# Substitutions in a minibinder against Nlp

A tyrosine on a loop is the only aromatic residue in this largely polar, positively charged site on Nlp, a DNA-binding transcriptional regulator from Pseudomonadota.

Target sequence: MMLNTTQDWHVADIKAALEKAGTNCERLANEHGIAGSTLRNAFRQKYPKAEKIIADKIGVPPEEIWPSRYSKKSA

Starting binder, 78 residues: SGLSEAELKALYEENEDIIFAQMDLVEKGEVDKVLEKLPPEAEAILEFAAKEFLKNGDDINKKNARKILKAIREKRAQ

Folding the sequences together gives this model.
Amino acid sequence: MMLNTTQDWHVADIKAALEKAGTNCERLANEHGIAGSTLRNAFRQKYPKAEKIIADKIGVPPEEIWPSRYSKKSA
Amino acid sequence: SGLSEAELKALYEENEDIIFAQMDLVEKGEVDKVLEKLPPEAEAILEFAAKEFLKNGDDINKKNARKILKAIREKRAQ
Repeated sequence: MMLNTTQDWHVADIKAALEKAGTNCERLANEHGIAGSTLRNAFRQKYPKAEKIIADKIGVPPEEIWPSRYSKKSA
Repeated sequence: SGLSEAELKALYEENEDIIFAQMDLVEKGEVDKVLEKLPPEAEAILEFAAKEFLKNGDDINKKNARKILKAIREKRAQ
């Protein structure tokens, strides 16, 4: 059963998905020429470039991981 | 700098990695390094980004945004 589509993934689940994909935040960030601490800002606030980097590696769209950030209809 | 809000937003979006790296340096207390030899256009983009962090950032990034905005204002007053 799928999780509630309006609920963002927990950071632990994102990190686990990266581990299952054979990487981690540090390695993924370095592959894209940025520091691990910079990439991890995606866990703290909206950061579309980092969100796409993470989502592409996991193999899902970023709006699946962070539905709250991609909803333009909340008003 | 003479850049419009729309131009600043576009430049912020194009340079997110650089801007987030600059804010990480602010978090480490290295504000002087961030502002050292920063061209006026880049300073305007960073100022815009700091205001975005005040709106959208977590408590830590809001604090960092206030630090860099204060430092920019002090630099301009010299």

All structures and binding effects here are computed predictions, not experimental findings. Each trial substitutes binder residues in the current lead, initially the starting design.

## Trial 1: Glu16Ser+Glu30Gln+Asn56Asp

In helix 1, Glu16 rests against target Tyr47 and Lys49, hydrogen-bonding to the latter's backbone. In the binder's loops, Glu30 lacks steady contact and Asn56 grazes target Gln45. Are these substitutions beneficial?

Result: No, they are predicted to be detrimental. No reliable pose emerges, and the cause cannot be isolated.

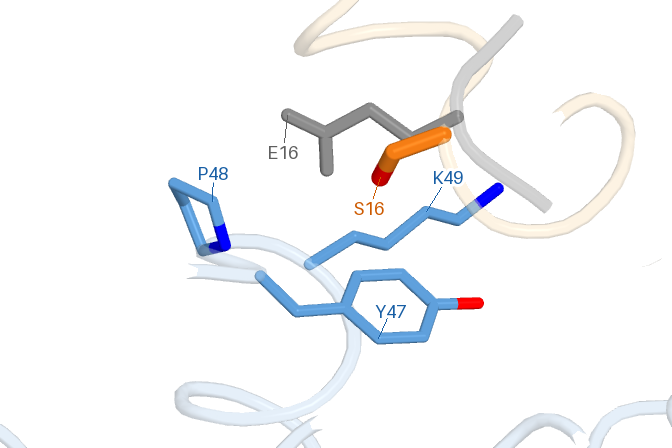
Glu16Ser, old side chain gray and new orange, with target Tyr47, Pro48 and Lys49 in blue. The close-ups each come from a single predicted structure, whose polar contacts are dashed; a bond that most other predictions lack is treated as absent in the text.

## Trial 2: Phe20Met

Phe20, in helix 1, nestles against target Asn41, Gln45 and Tyr47. Does methionine leave affinity intact?

Result: No, predicted affinity drops sharply. The binder's placement becomes uncertain, suggesting that a flexible chain cannot replace the flat ring.

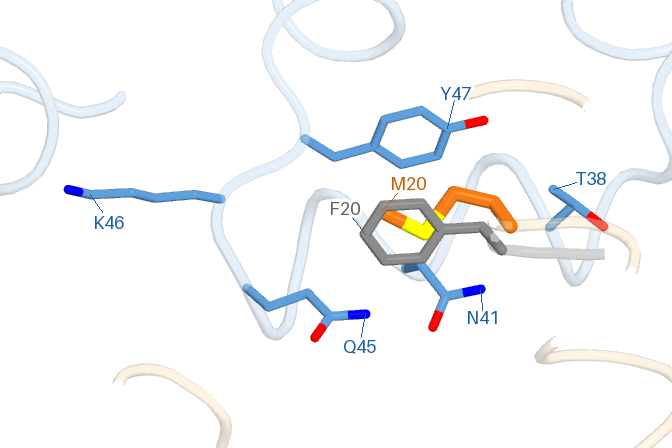
Phe20Met beside target Asn41, Gln45 and Tyr47.

## Trial 3: Glu16Ser+Leu35Ile+Ile60Thr

Glu16 contacts target Tyr47 and Lys49, loop residue Leu35 has no steady partner, and Ile60 in helix 3 leans on target Arg44. Keep or toss these substitutions?

Result: Toss; modelled binding worsens greatly. There is no dependable pose to explain why.

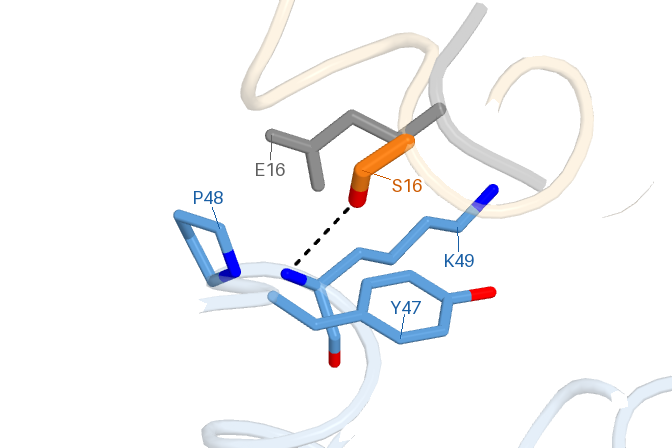
Glu16Ser near target Tyr47, Pro48 and Lys49.

## Trial 4: Glu16Ser+Asn56Asp+Ile60Thr

Glu16 meets target Tyr47 and Lys49, Asn56 brushes target Gln45, and Ile60 meets target Arg44. Does this combination benefit engagement?

Result: Yes, predicted binding improves, and this becomes the current lead. The binder shifts: Ser16 hydrogen-bonds to the backbone of target Lys46, Asp56 lacks steady contact, and Thr60 grazes target Ser37.

Binder Asp17 trades target Ile34 and a hydrogen bond to Tyr47 for Pro48 and a bond to the Lys49 backbone. Binder Tyr12 gains a hydrogen bond to target Gln45, while binder Asp24 loses one to target Ser37. Each substitution has also appeared in a losing trial, so the benefit probably depends on the combination.

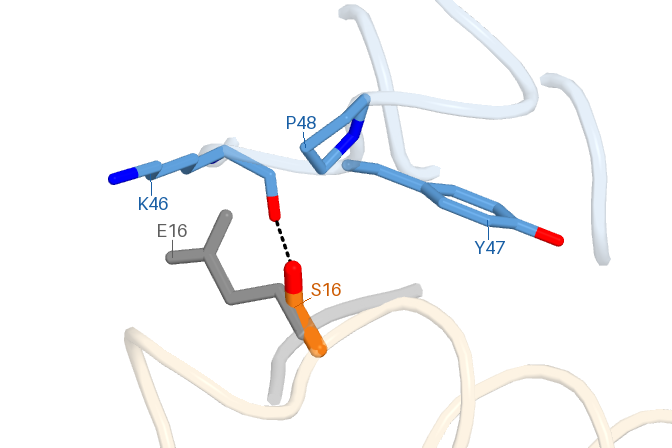
Glu16Ser with target Lys46, Tyr47 and Pro48, the old binder overlaid on the new pose.

## Trial 5: Asp24Ala

Asp24, in helix 1, touches target Ile34 and hydrogen-bonds to target Thr38 and the Ala35 backbone. Does affinity survive alanine?

Result: No, computed affinity falls steeply. No clear pose remains, probably because a methyl group cannot make those bonds.

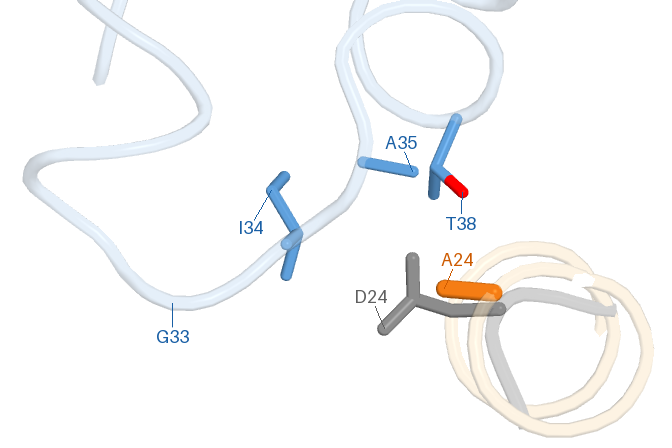
Asp24Ala on the earlier pose, with target Ile34, Ala35 and Thr38.

## Trial 6: Phe20Arg

Phe20 lies against target Asn41, Gln45 and Tyr47. Arginine here: keep or toss?

Result: Toss; predicted binding is far weaker, with no settled placement. Losing the ring likely hurts, and positive charge may suit this basic site poorly.

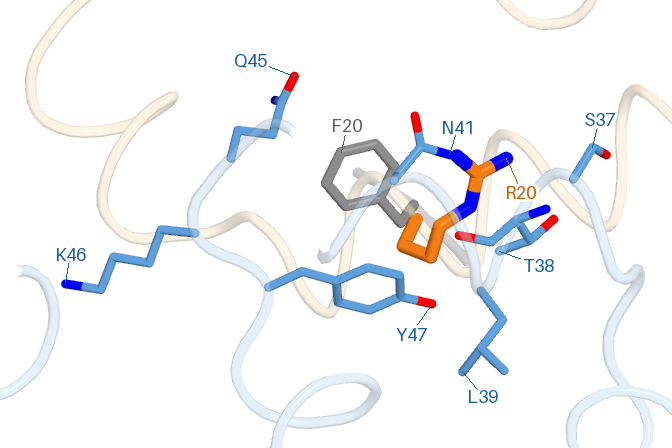
Phe20Arg on the earlier pose, with target Asn41, Gln45 and Tyr47.

## Trial 7: Tyr12Met

Tyr12, in helix 1, hydrogen-bonds to target Gln45. Can methionine be regarded as beneficial?

Result: Yes, the predicted gain is large, making this the current lead. Met12 loses the bond and only brushes target Gln45, so the contacts do not explain the improvement.

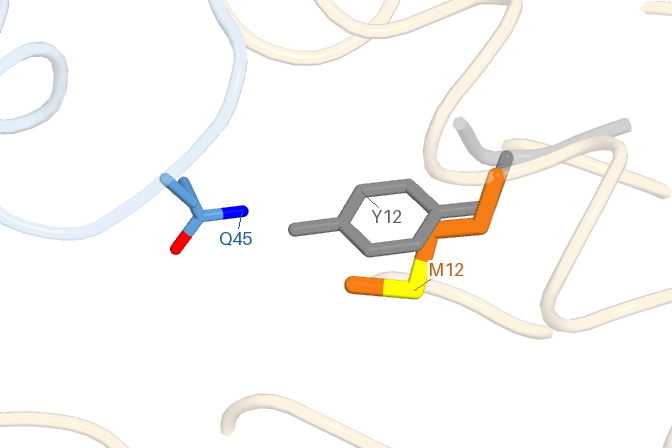
Tyr12Met beside target Gln45.

## Trial 8: Phe20Met

In the current lead, Phe20 still meets target Asn41, Gln45 and Tyr47. Does methionine preserve affinity in this setting?

Result: No, expected affinity plunges and the pose is uncertain, again suggesting that hydrophobicity without the ring is insufficient.

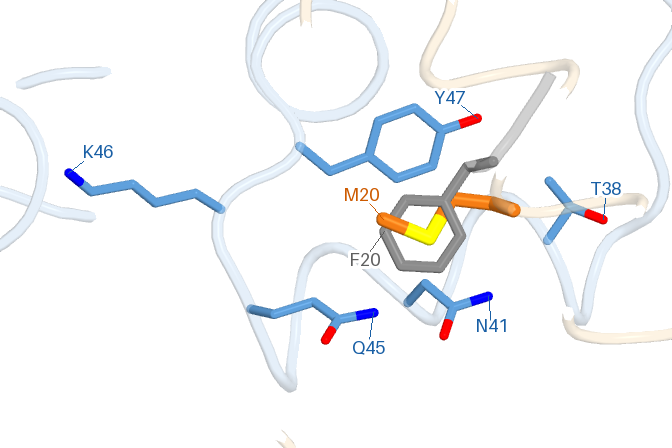
Phe20Met among target Asn41, Gln45 and Tyr47.

## Trial 9: Phe53Ala

Phe53, in helix 2, presses against target Gln45. Keep or toss alanine?

Result: Toss; modelled binding worsens greatly. Ala53 scarcely reaches that glutamine, and the binder shifts. Ser16 loses its bond to target Lys46, and Asp17 its packing against target Tyr47 and Pro48, though both find other contacts. The ring may brace the pose.

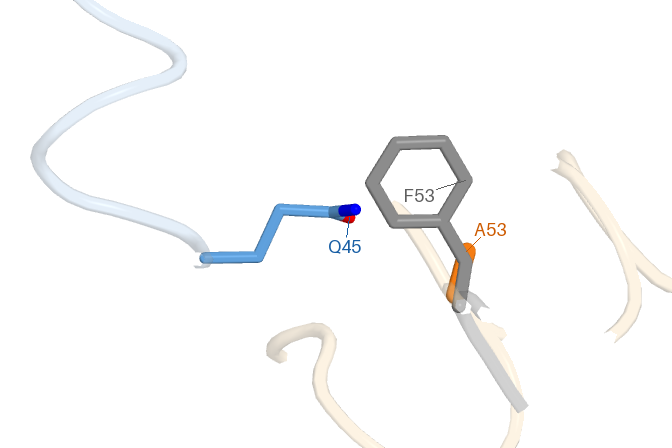
Phe53Ala with target Gln45, the old binder overlaid on the new pose.

## Trial 10: Glu13Asp+Phe20Leu+Glu27Gln

Along helix 1, Glu13 grazes target Lys46, Phe20 covers the patch around target Tyr47, and Glu27 touches target Ala35 and hydrogen-bonds to target Ser37. Do these substitutions help?

Result: No, they are predicted to be highly detrimental, leaving no reliable pose. Ring loss is a plausible but unisolated cause.

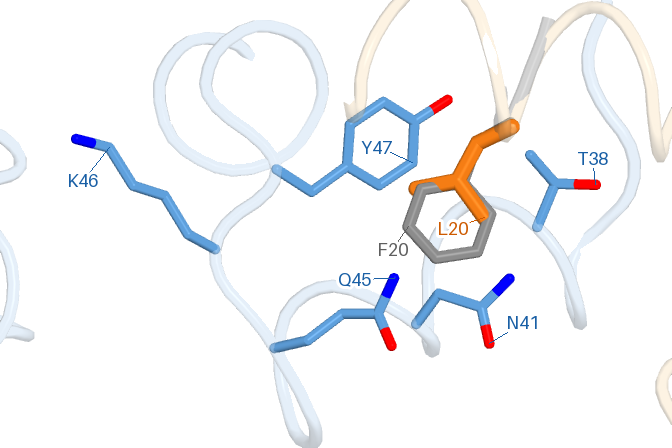
Phe20Leu beside target Asn41, Gln45 and Tyr47.

## Trial 11: Glu13Asn+Phe20Met+Asp58Glu

Glu13 brushes target Lys46, Phe20 meets its usual partners, and loop residue Asp58 forms a salt bridge with target Arg44. Do these substitutions leave affinity intact?

Result: No, predicted affinity drops sharply. All three replacements retain their partners, while binder Lys28 gains packing against target Ile34 and binder Asp17 loses it against target Tyr47. Methionine may fit the same surface less snugly, though the other substitutions could contribute.

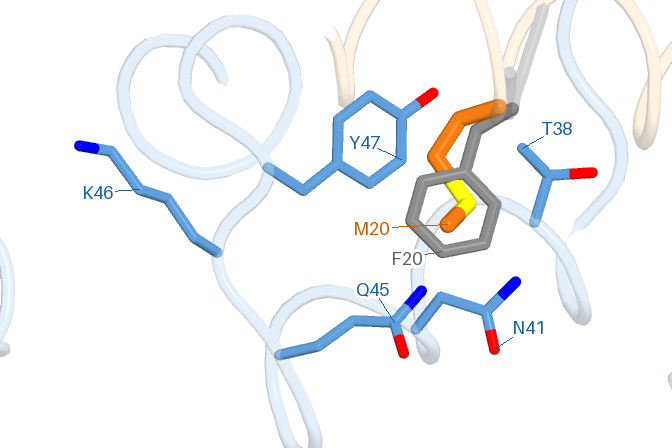
Phe20Met with target Asn41, Gln45 and Tyr47.

## Trial 12: Phe53Tyr

Phe53 rests on target Gln45. Tyrosine: keep or toss?

Result: Either; predicted binding is about the same, and the current lead stays. Tyr53 hydrogen-bonds to that glutamine, and its ring probably preserves the support that alanine lacks.

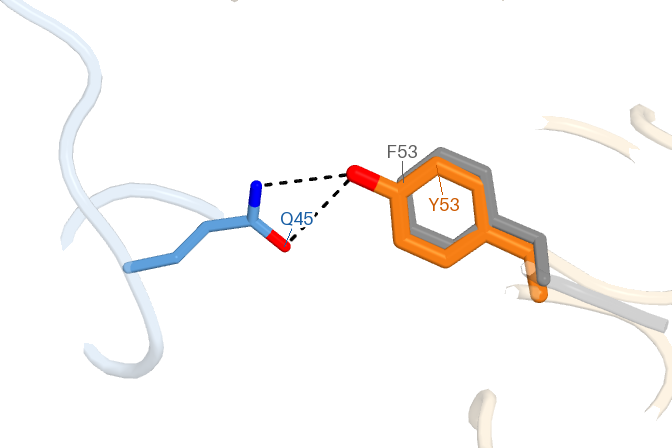
Phe53Tyr beside target Gln45.

## Trial 13: Met12Gln+Glu13Gln+Asp17Glu

Met12 and Glu13 skim target Gln45 and Lys46, respectively. Asp17, also in helix 1, lies against target Tyr47, Pro48 and Lys49, bonding to the Lys49 backbone. Is this set beneficial?

Result: No, the computed loss is large. Both glutamines make only glancing contact, and Glu17 keeps the bond but loses target Pro48. Its extra length may fit poorly, but is not tested alone.

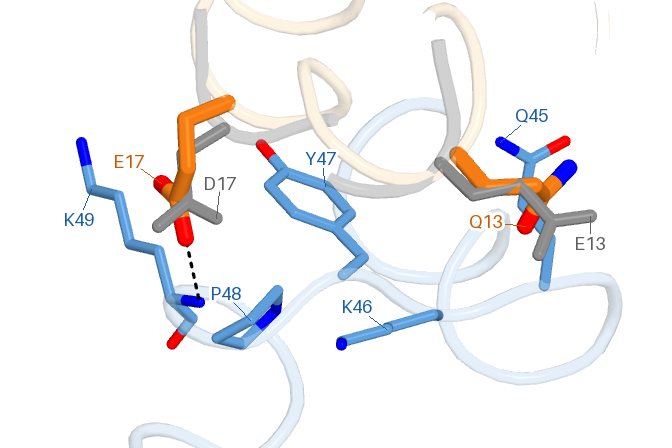
Asp17Glu+Glu13Gln with target Gln45 through Lys49.

## Trial 14: Asp24Trp+Glu27Ala+Asn61His

Asp24 hydrogen-bonds to target Ala35 and Thr38, Glu27 to target Ser37, and Asn61, in helix 3, to target Asn41. Does affinity withstand these substitutions?

Result: No, modelled affinity falls steeply, and placement is unresolved. Lost hydrogen bonds and tryptophan's bulk could both contribute.

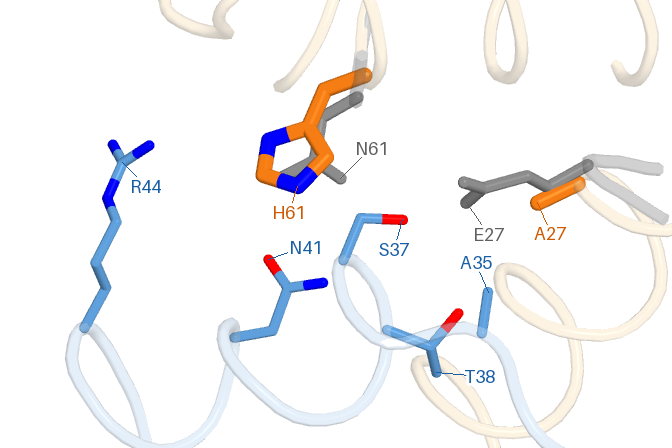
Asn61His+Glu27Ala on the earlier pose, with target Ala35, Ser37 and Asn41.

## Trial 15: Glu13Lys+Asp24Pro+Asp58Glu

Glu13 grazes target Lys46, Asp24 bonds to target Ala35 and Thr38, and Asp58 pairs with target Arg44. Keep or toss this set?

Result: Toss; predicted binding is far worse, without a clear pose. Proline may disrupt both the bonds and helix 1, and Lys13 may repel target Lys46.

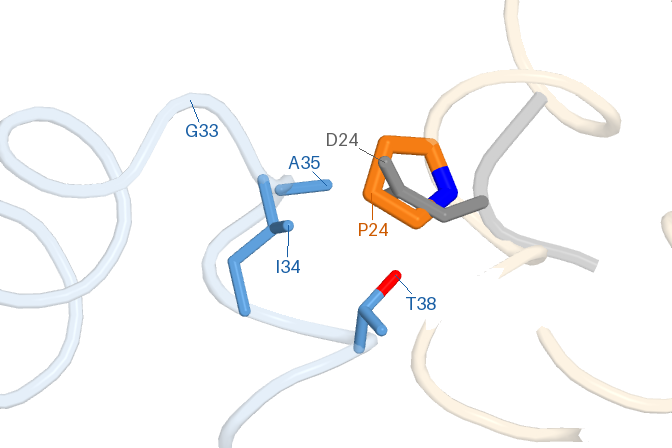
Asp24Pro on the earlier pose, with target Ile34, Ala35 and Thr38.

## Trial 16: Phe20Ser+Phe53Tyr+Gly57Asp

Both phenylalanines meet target Gln45, with Phe20 also reaching target Asn41 and Tyr47. Binder loop residue Gly57 lacks steady contact. Do these substitutions aid engagement?

Result: No, expected binding suffers greatly, and no dependable pose emerges. Since Phe53Tyr alone is neutral, suspicion falls on Phe20Ser, possibly alongside Gly57Asp.

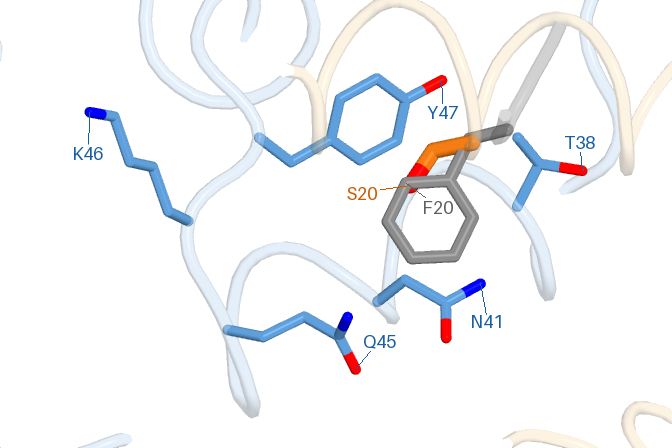
Phe20Ser on the earlier pose, with target Asn41, Gln45 and Tyr47.

## Trial 17: Ser16Phe

Ser16 hydrogen-bonds to the backbone of target Lys46. Does phenylalanine leave affinity intact?

Result: No, predicted affinity drops sharply. Phe16 lies against target Lys46, Tyr47 and Pro48 in a shifted pose. Binder Asp17 loses its backbone bond and its packing against target Tyr47 and Pro48, instead hydrogen-bonding to Tyr47 and forming a salt bridge with target Lys49. The bulky ring seems to displace a better arrangement.

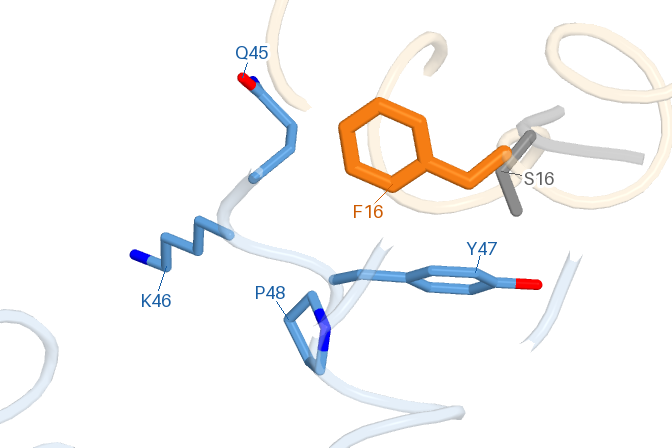
Ser16Phe with target Lys46, Tyr47 and Pro48, the old binder overlaid on the new pose.

## What does Nlp want from a binder?

The best design, Tyr12Met+Glu16Ser+Asn56Asp+Ile60Thr, has a confidently modelled interface and is predicted to bind far better than the start.

Final sequence: SGLSEAELKALMEENSDIIFAQMDLVEKGEVDKVLEKLPPEAEAILEFAAKEFLKDGDDTNKKNARKILKAIREKRAQ

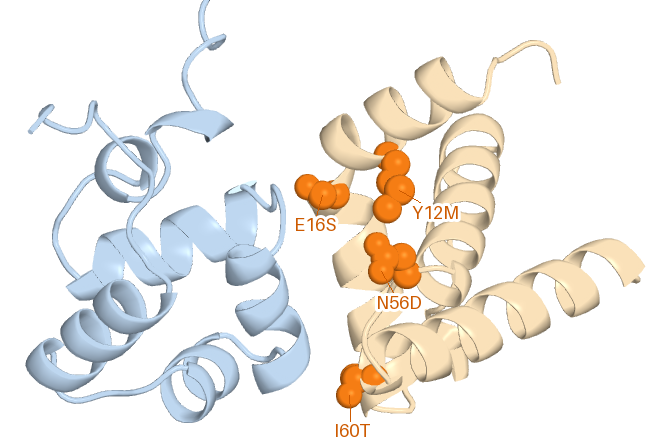
The final complex, target pale blue and binder pale orange, with substituted side chains as orange spheres.

The predictions favor an interface carried by binder helix 1, with Phe20's ring against target Asn41, Gln45 and Tyr47, and Asp24's carboxylate bonding to target Thr38 and the Ala35 backbone. Small, polar Ser16 and probably the short Asp17 suit the backbone around target Tyr47. Position 12 prefers methionine to tyrosine for unclear reasons, and position 53 accepts phenylalanine or tyrosine. Binder Glu27, Lys28, Asp58 and Asn61 add polar contacts whose individual worth is untested.

The same predictions argue against replacing Phe20 or Asp24, shrinking position 53 to alanine, or putting a bulky ring at position 16.